# Side-chain changes in a minibinder against a CARDB domain-containing protein

The starting design is a 91-residue minibinder that lays its third strand alongside a strand of its target, a CARDB domain-containing protein from Katanobacteria.

Starting design: GSLVISEDGNPSLYADLSEDMPLSISYYKDNSIILVIVKSEEELLDIMEEILRENGFSEEQIEEILDIVRENKGKGPYIVREDGSVYLLER

Target, possibly one domain of the protein: MGQVLPTQFQGENASIPWVLSFTWATTVSSPTSVTAYKNGSDVSSTVLSGSNSVSGTNLTLKNLGSTTGGELYIIDIVVAVDGVTDEWWLPVQVLKETTGKTT

All structures and binding effects here are predictions, not experimental findings.

Binder Ile33, Leu35 and Ile37 form backbone hydrogen bonds along the target from Pro17 to Thr23. Nearby, binder Asp16, Met21 and Ser24 gather around target Pro6. Each trial applies changes to the working design, the best binder so far.

## Trial 1: S6P and S24T

Q: What follows from S6P in a loop and S24T in strand 2?

A: The pair is predicted to boost binding, and both enter the working design. Binder position 6 loses a faint touch with target Glu97. Thr24 keeps serine's contact with target Pro6, and binder Leu35 gains target Leu90. Threonine's extra methyl and preference for strands may help, though neither change is isolated.

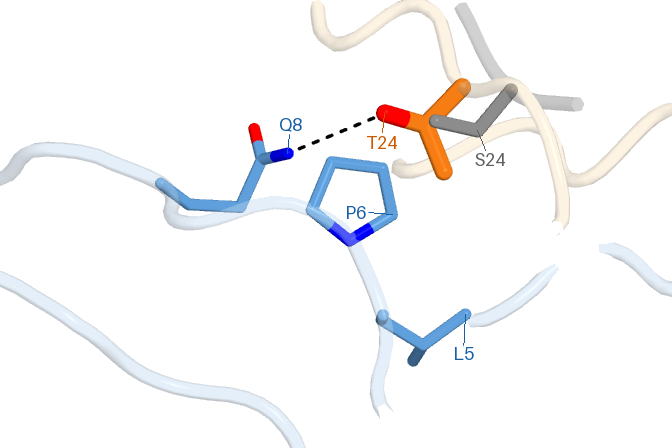
S24T near target Leu5, Pro6 and Gln8, with the old side chain gray, the new orange and the target blue. Dashes in these pictures mark polar contacts in a single prediction; the text goes by what most predictions agree on, which may be fewer bonds.

## Trial 2: L35Q and L89Y

Q: How do L35Q in strand 3 and L89Y in strand 5 fare?

A: A much weaker binder is expected, with no reliable pose. Binder Leu35 lay against target Gln8, Leu20 and Leu90, while Leu89 had no steady contact. Polar glutamine probably suits that largely greasy patch poorly.

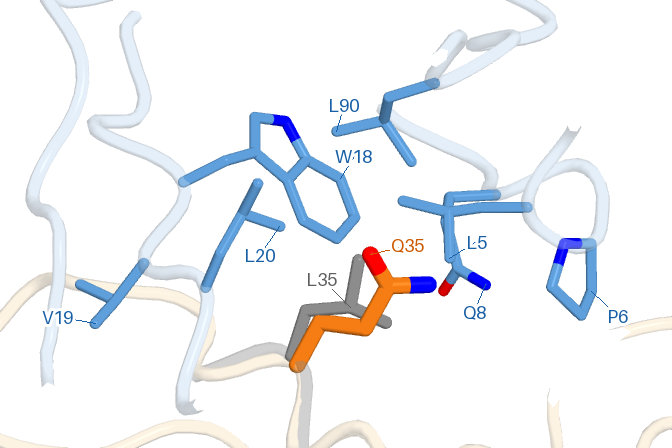
L35Q near target Gln8, Leu20 and Leu90.

## Trial 3: T24S and L35I

Q: What if the reversal T24S accompanies L35I?

A: This is predicted to diminish binding. Binder Ser24 only grazes target Pro6, where threonine rested. Ile35 keeps leucine's contacts and adds target Trp18, so an extra contact does not guarantee a better design.

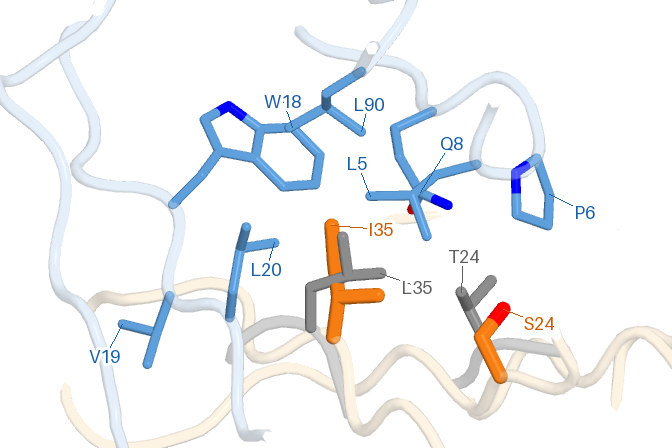
L35I and T24S near target Pro6, Trp18 and Leu20.

## Trial 4: I33L and I37E

Q: How does strand 3 respond to I33L and I37E?

A: Predicted binding diminishes sharply, and the pose becomes uncertain. Binder Ile33 covered target Ile16 and Trp18, while Ile37 nestled among target Leu5, Leu20, Phe22 and Trp24. Burying glutamate's charge in that hydrophobic pocket is the likelier problem.

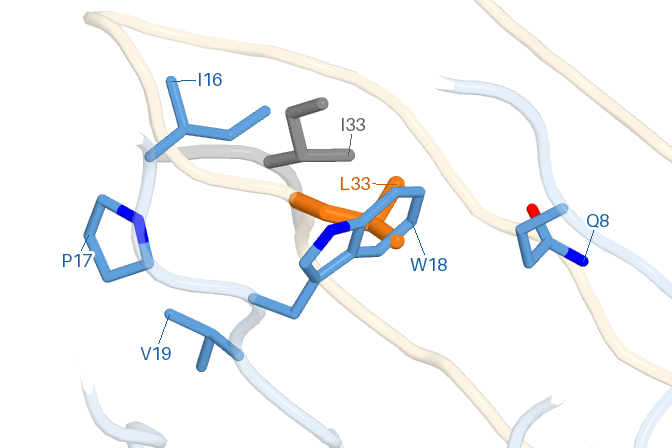
I33L, overlaid on the earlier pose, near target Ile16 and Trp18.

## Trial 5: I5Y and L35W

Q: What do the aromatic changes I5Y and L35W do?

A: They are predicted to diminish binding greatly, leaving no dependable placement. Binder loop residue Ile5 had no steady contact. Tryptophan may be too large for Leu35's place beside target Leu20 and Leu90.

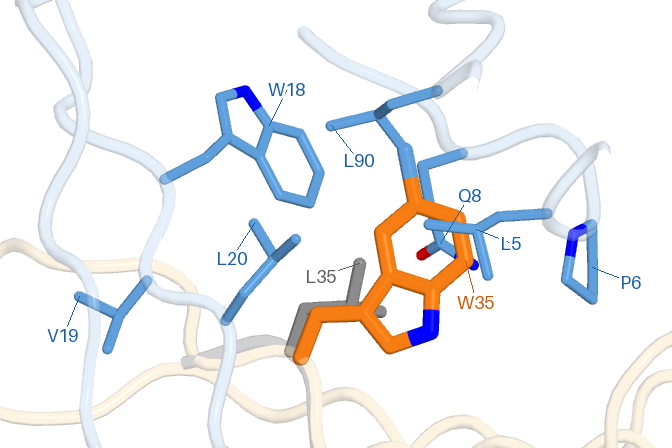
L35W near target Gln8, Leu20 and Leu90.

## Trial 6: T24I and L35F

Q: What happens when T24I and L35F enlarge neighboring strands' side chains?

A: The variant is expected to be a far weaker binder and cannot be placed reliably. Binder position 24 loses its hydroxyl beside target Pro6, and position 35 gains a ring where leucine met target Leu20. Either could disturb the fit.

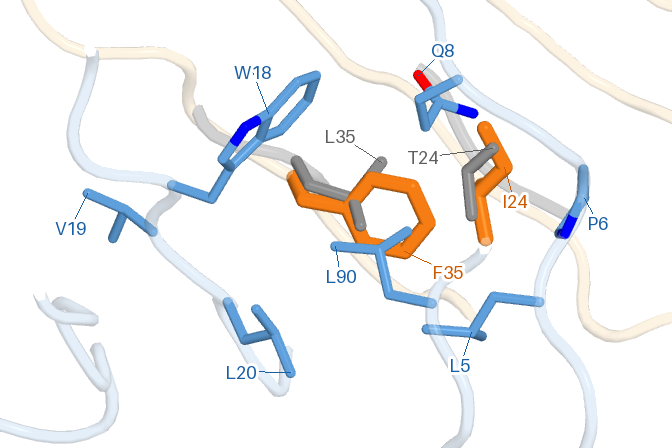
L35F and T24I near target Pro6, Leu20 and Leu90.

## Trial 7: I37F and I47V

Q: How does I37F fare with I47V in helix 1?

A: A large loss of binding is predicted, without a trustworthy pose. Phenylalanine may overfill binder Ile37's pocket by target Phe22 and Trp24, while valine shortens a side chain that leaned on target Thr23.

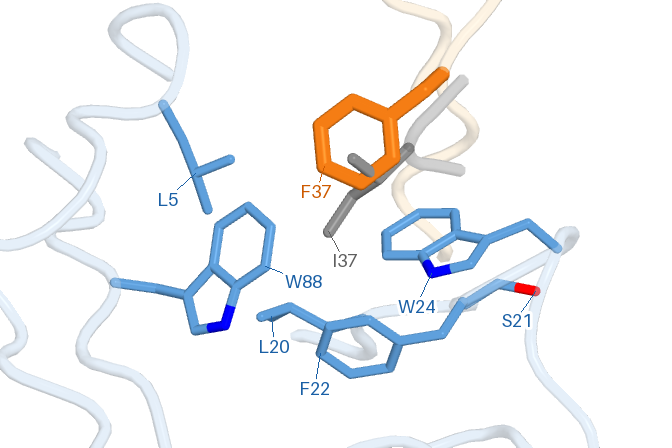
I37F near target Leu20, Phe22 and Trp24.

## Trial 8: P6A and I34V

Q: What comes of P6A in a loop and I34V in strand 3?

A: Predicted binding is about unchanged, so the working design stays. Neither residue at binder position 6 holds a contact. Val34 merely brushes target Val19 and Ser21, suggesting that isoleucine's firmer contact with Val19 contributes little.

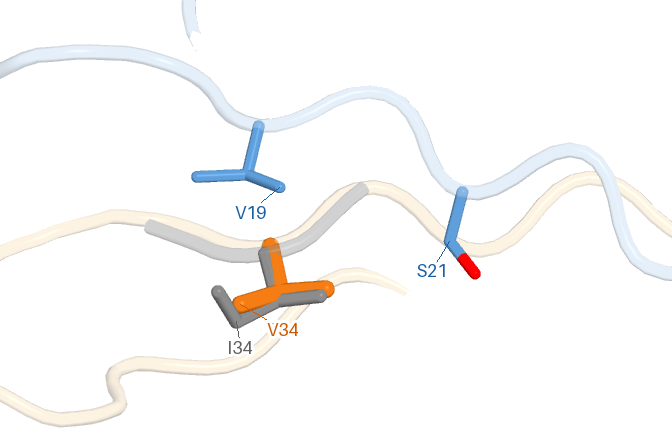
I34V near target Val19 and Ser21.

## Trial 9: V4I and L89V

Q: What about the conservative pair V4I and L89V?

A: Binding is expected to stay much the same, and neither is kept. Binder position 4 loses faint contact with target Phe9 and Gln10, and position 89 still has no steady partner. Binder Met21 meets target Pro6 without evident net benefit.

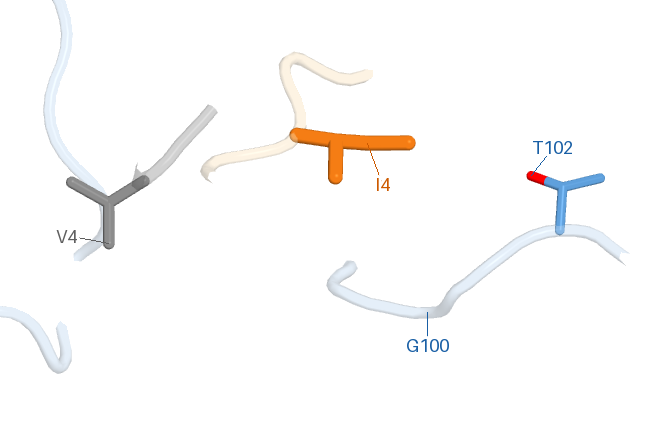
V4I near target Gly100 and Thr102, with the old binder overlaid on the new pose.

## Trial 10: V4N and L35F

Q: How does L35F behave with the loop change V4N?

A: A weaker binder is expected. Asn4 only skims target Phe9. Phe35 preserves the backbone pairing but trades target Leu20 for Leu5, and binder Ile37 also loses Leu20. The ring may unsettle this packing, despite contacts gained by binder Met21 and Val36.

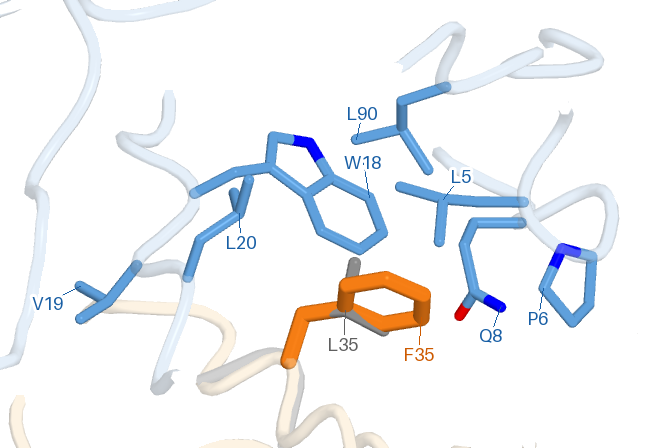
L35F near target Leu5, Leu20 and Leu90.

## Trial 11: T24S and R91N

Q: What does T24S do alongside R91N at the binder's C-terminus?

A: Together they are predicted to diminish binding. Ser24 again loosens contact with target Pro6, and binder Leu35 loses target Gln8, although binder Ile5 gains target Leu95. Position 91 has no steady contact either way, making the missing methyl the likelier cause.

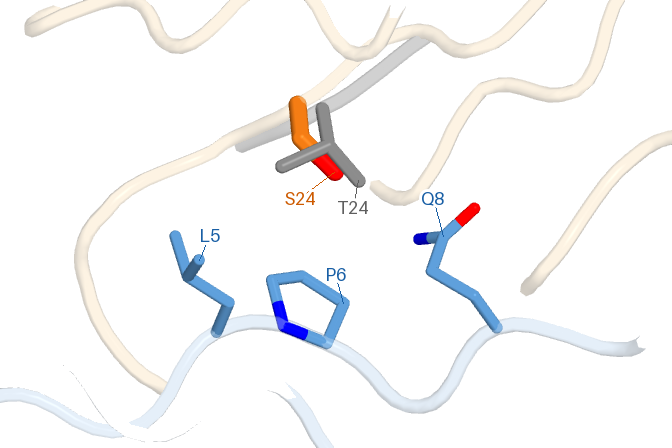
T24S near target Pro6 and Gln8.

## Trial 12: G1S and R81Y

Q: What follows from G1S at the N-terminus and R81Y in strand 4?

A: A much stronger binder is expected, and both join the working design. Neither position steadily touches the target before or after. Binder Met21 gains target Pro6 and binder Pro22 gains target Val4, but the contacts do not explain how the changes produce so large an effect.

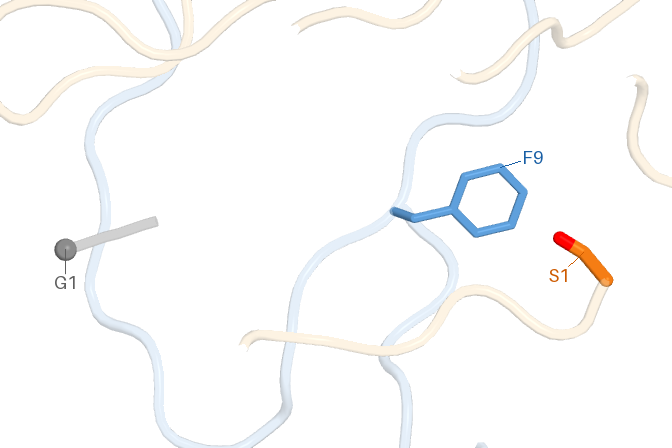
G1S near target Phe9, with the old binder overlaid on the new pose.

## Trial 13: E7D and S26N

Q: How do E7D in a loop and S26N in strand 2 fare?

A: Predicted binding diminishes. Binder position 7 remains without steady contact, while Asn26 keeps serine's hydrogen bond to target Gln8 and adds packing against Trp18. Binder Pro22 loses target Val4, but the cause is unclear.

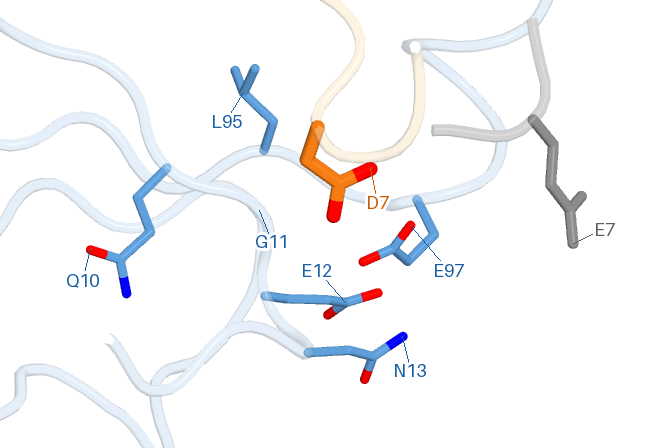
E7D near target Gln10 and Glu97, with the old binder overlaid on the new pose.

## Trial 14: D16L and K39L

Q: What if D16L in strand 1 and K39L in a loop replace charges with leucine?

A: This is predicted to diminish binding substantially. Leu16 loses aspartate's contact with target Pro6, whereas Leu39 still meets target Trp24. Binder Pro22 loses target Val4, and binder Leu89 gains target Phe9. Poorer enclosure of target Pro6 or the lost charges may be responsible.

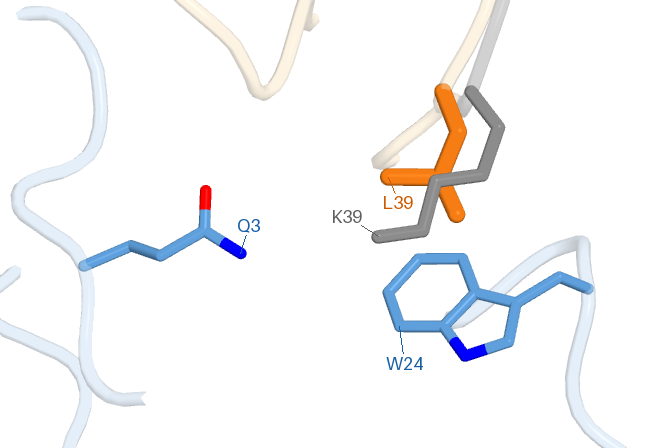
K39L near target Gln3 and Trp24.

## Trial 15: I33F and I37F

Q: How does strand 3 take I33F with I37F?

A: A far weaker binder is expected, with no credible pose. Binder Ile33 fitted against target Ile16 and Trp18, and Ile37 against a pocket including target Phe22, Trp24 and Trp88. Both trials with I37F are consistent with crowding, though neither isolates it.

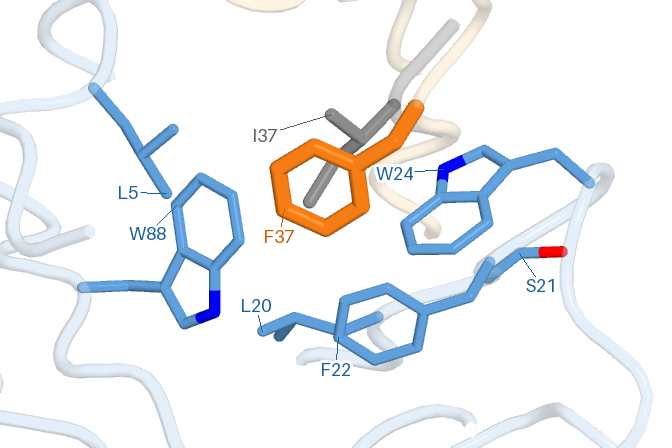
I37F near target Phe22, Trp24 and Trp88.

## Trial 16: M21R and T24I

Q: What results from the loop change M21R with T24I?

A: Predicted binding falls steeply. Arg21 retains target Val4 and Pro6 and adds a hydrogen bond to target Leu5's backbone, while Ile24 still meets Pro6. Binder Leu35 gains target Trp18, and binder Pro22 loses target Val4. These contacts leave the size of the drop unexplained.

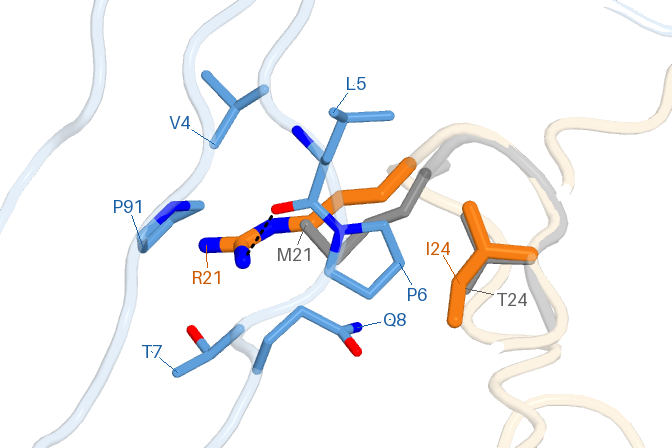
M21R and T24I near target Val4, Leu5 and Pro6.

## Trial 17: D16S and T24Y

Q: What happens when D16S shrinks one side chain and T24Y enlarges another?

A: The pair is predicted to diminish binding markedly. Ser16 loses target Pro6, though Tyr24 still touches it. Binder Pro22 loses target Val4, and binder Ile33 loses its backbone hydrogen bond to target Pro17, so tyrosine's bulk may be shifting the binder.

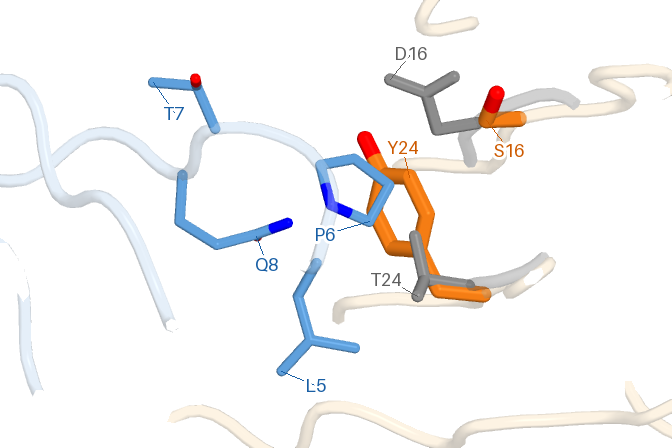
T24Y and D16S near target Pro6 and Gln8.

## Trial 18: I5V and P11V

Q: What do the loop changes I5V and P11V bring?

A: They are predicted to boost binding and are carried forward. Val5 only grazes target Phe9 and Leu95, where isoleucine rested on Leu95, and position 11 still lacks steady contact. However, binder Val4 and Pro6 now settle against target Phe9, with Val4 also reaching Gln10. The loop may be seated better as a whole.

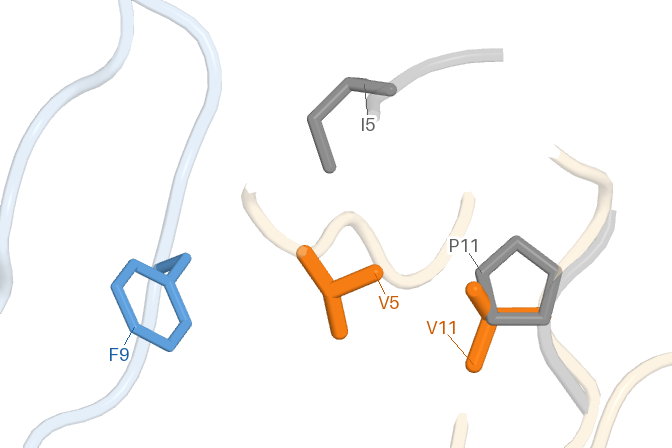
I5V and P11V near target Phe9, with the old binder overlaid on the new pose.

## Trial 19: L35T and I37N

Q: How do the polar changes L35T and I37N affect strand 3?

A: The result is expected to be a much weaker binder, with no settled pose. Binder Leu35 met target Gln8 and Leu90, and Ile37 filled the pocket around target Phe22. Threonine and asparagine probably cannot replace that hydrophobic packing.

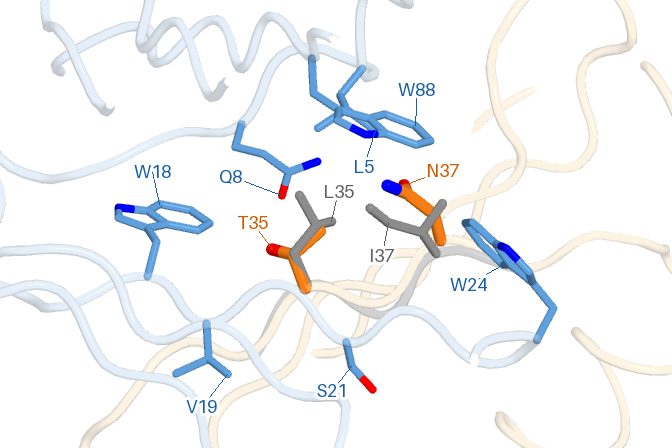
I37N and L35T, overlaid on the earlier pose, near target Gln8, Trp24 and Trp88.

## The resulting design

The best design comes from trial 18 and carries G1S, I5V, S6P, P11V, S24T and R81Y. It is expected to be a much stronger binder than the start, and its interface is predicted with confidence.

Final sequence: SSLVVPEDGNVSLYADLSEDMPLTISYYKDNSIILVIVKSEEELLDIMEEILRENGFSEEQIEEILDIVRENKGKGPYIVYEDGSVYLLER

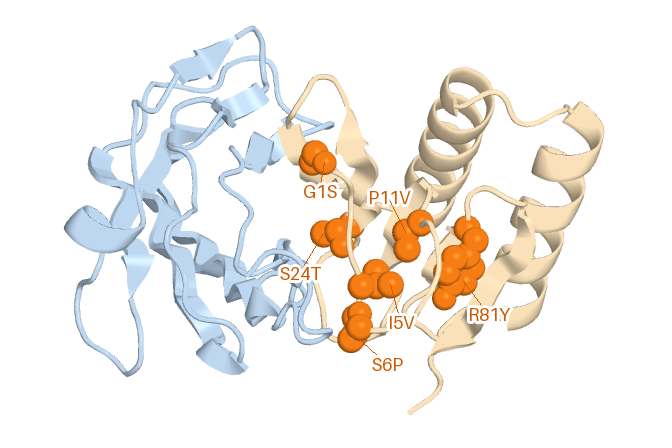
The final complex, with the target pale blue, the binder pale orange and side chains that differ from the start as orange spheres.

## What this target wants

The predictions favor a binder strand paired with target Pro17 to Thr23 and carrying medium-sized aliphatic side chains: Ile33 against target Ile16 and Trp18, Leu35 against target Gln8 and Leu90, and Ile37 in the pocket of target Leu5, Leu20, Phe22, Trp24 and Trp88.

Around target Pro6, they favor binder Asp16, Met21 and the compact, branched Thr24, with the small Ser26 hydrogen-bonding to target Gln8. Nonpolar binder Val4 and Pro6 cover target Phe9. Positions without steady contact can matter too, as G1S with R81Y suggests.

The predictions argue against polar or aromatic residues at binder positions 35 and 37, against shrinking or enlarging Thr24, and against leucine or serine in place of Asp16. Because every trial pairs two changes, these preferences remain inferences.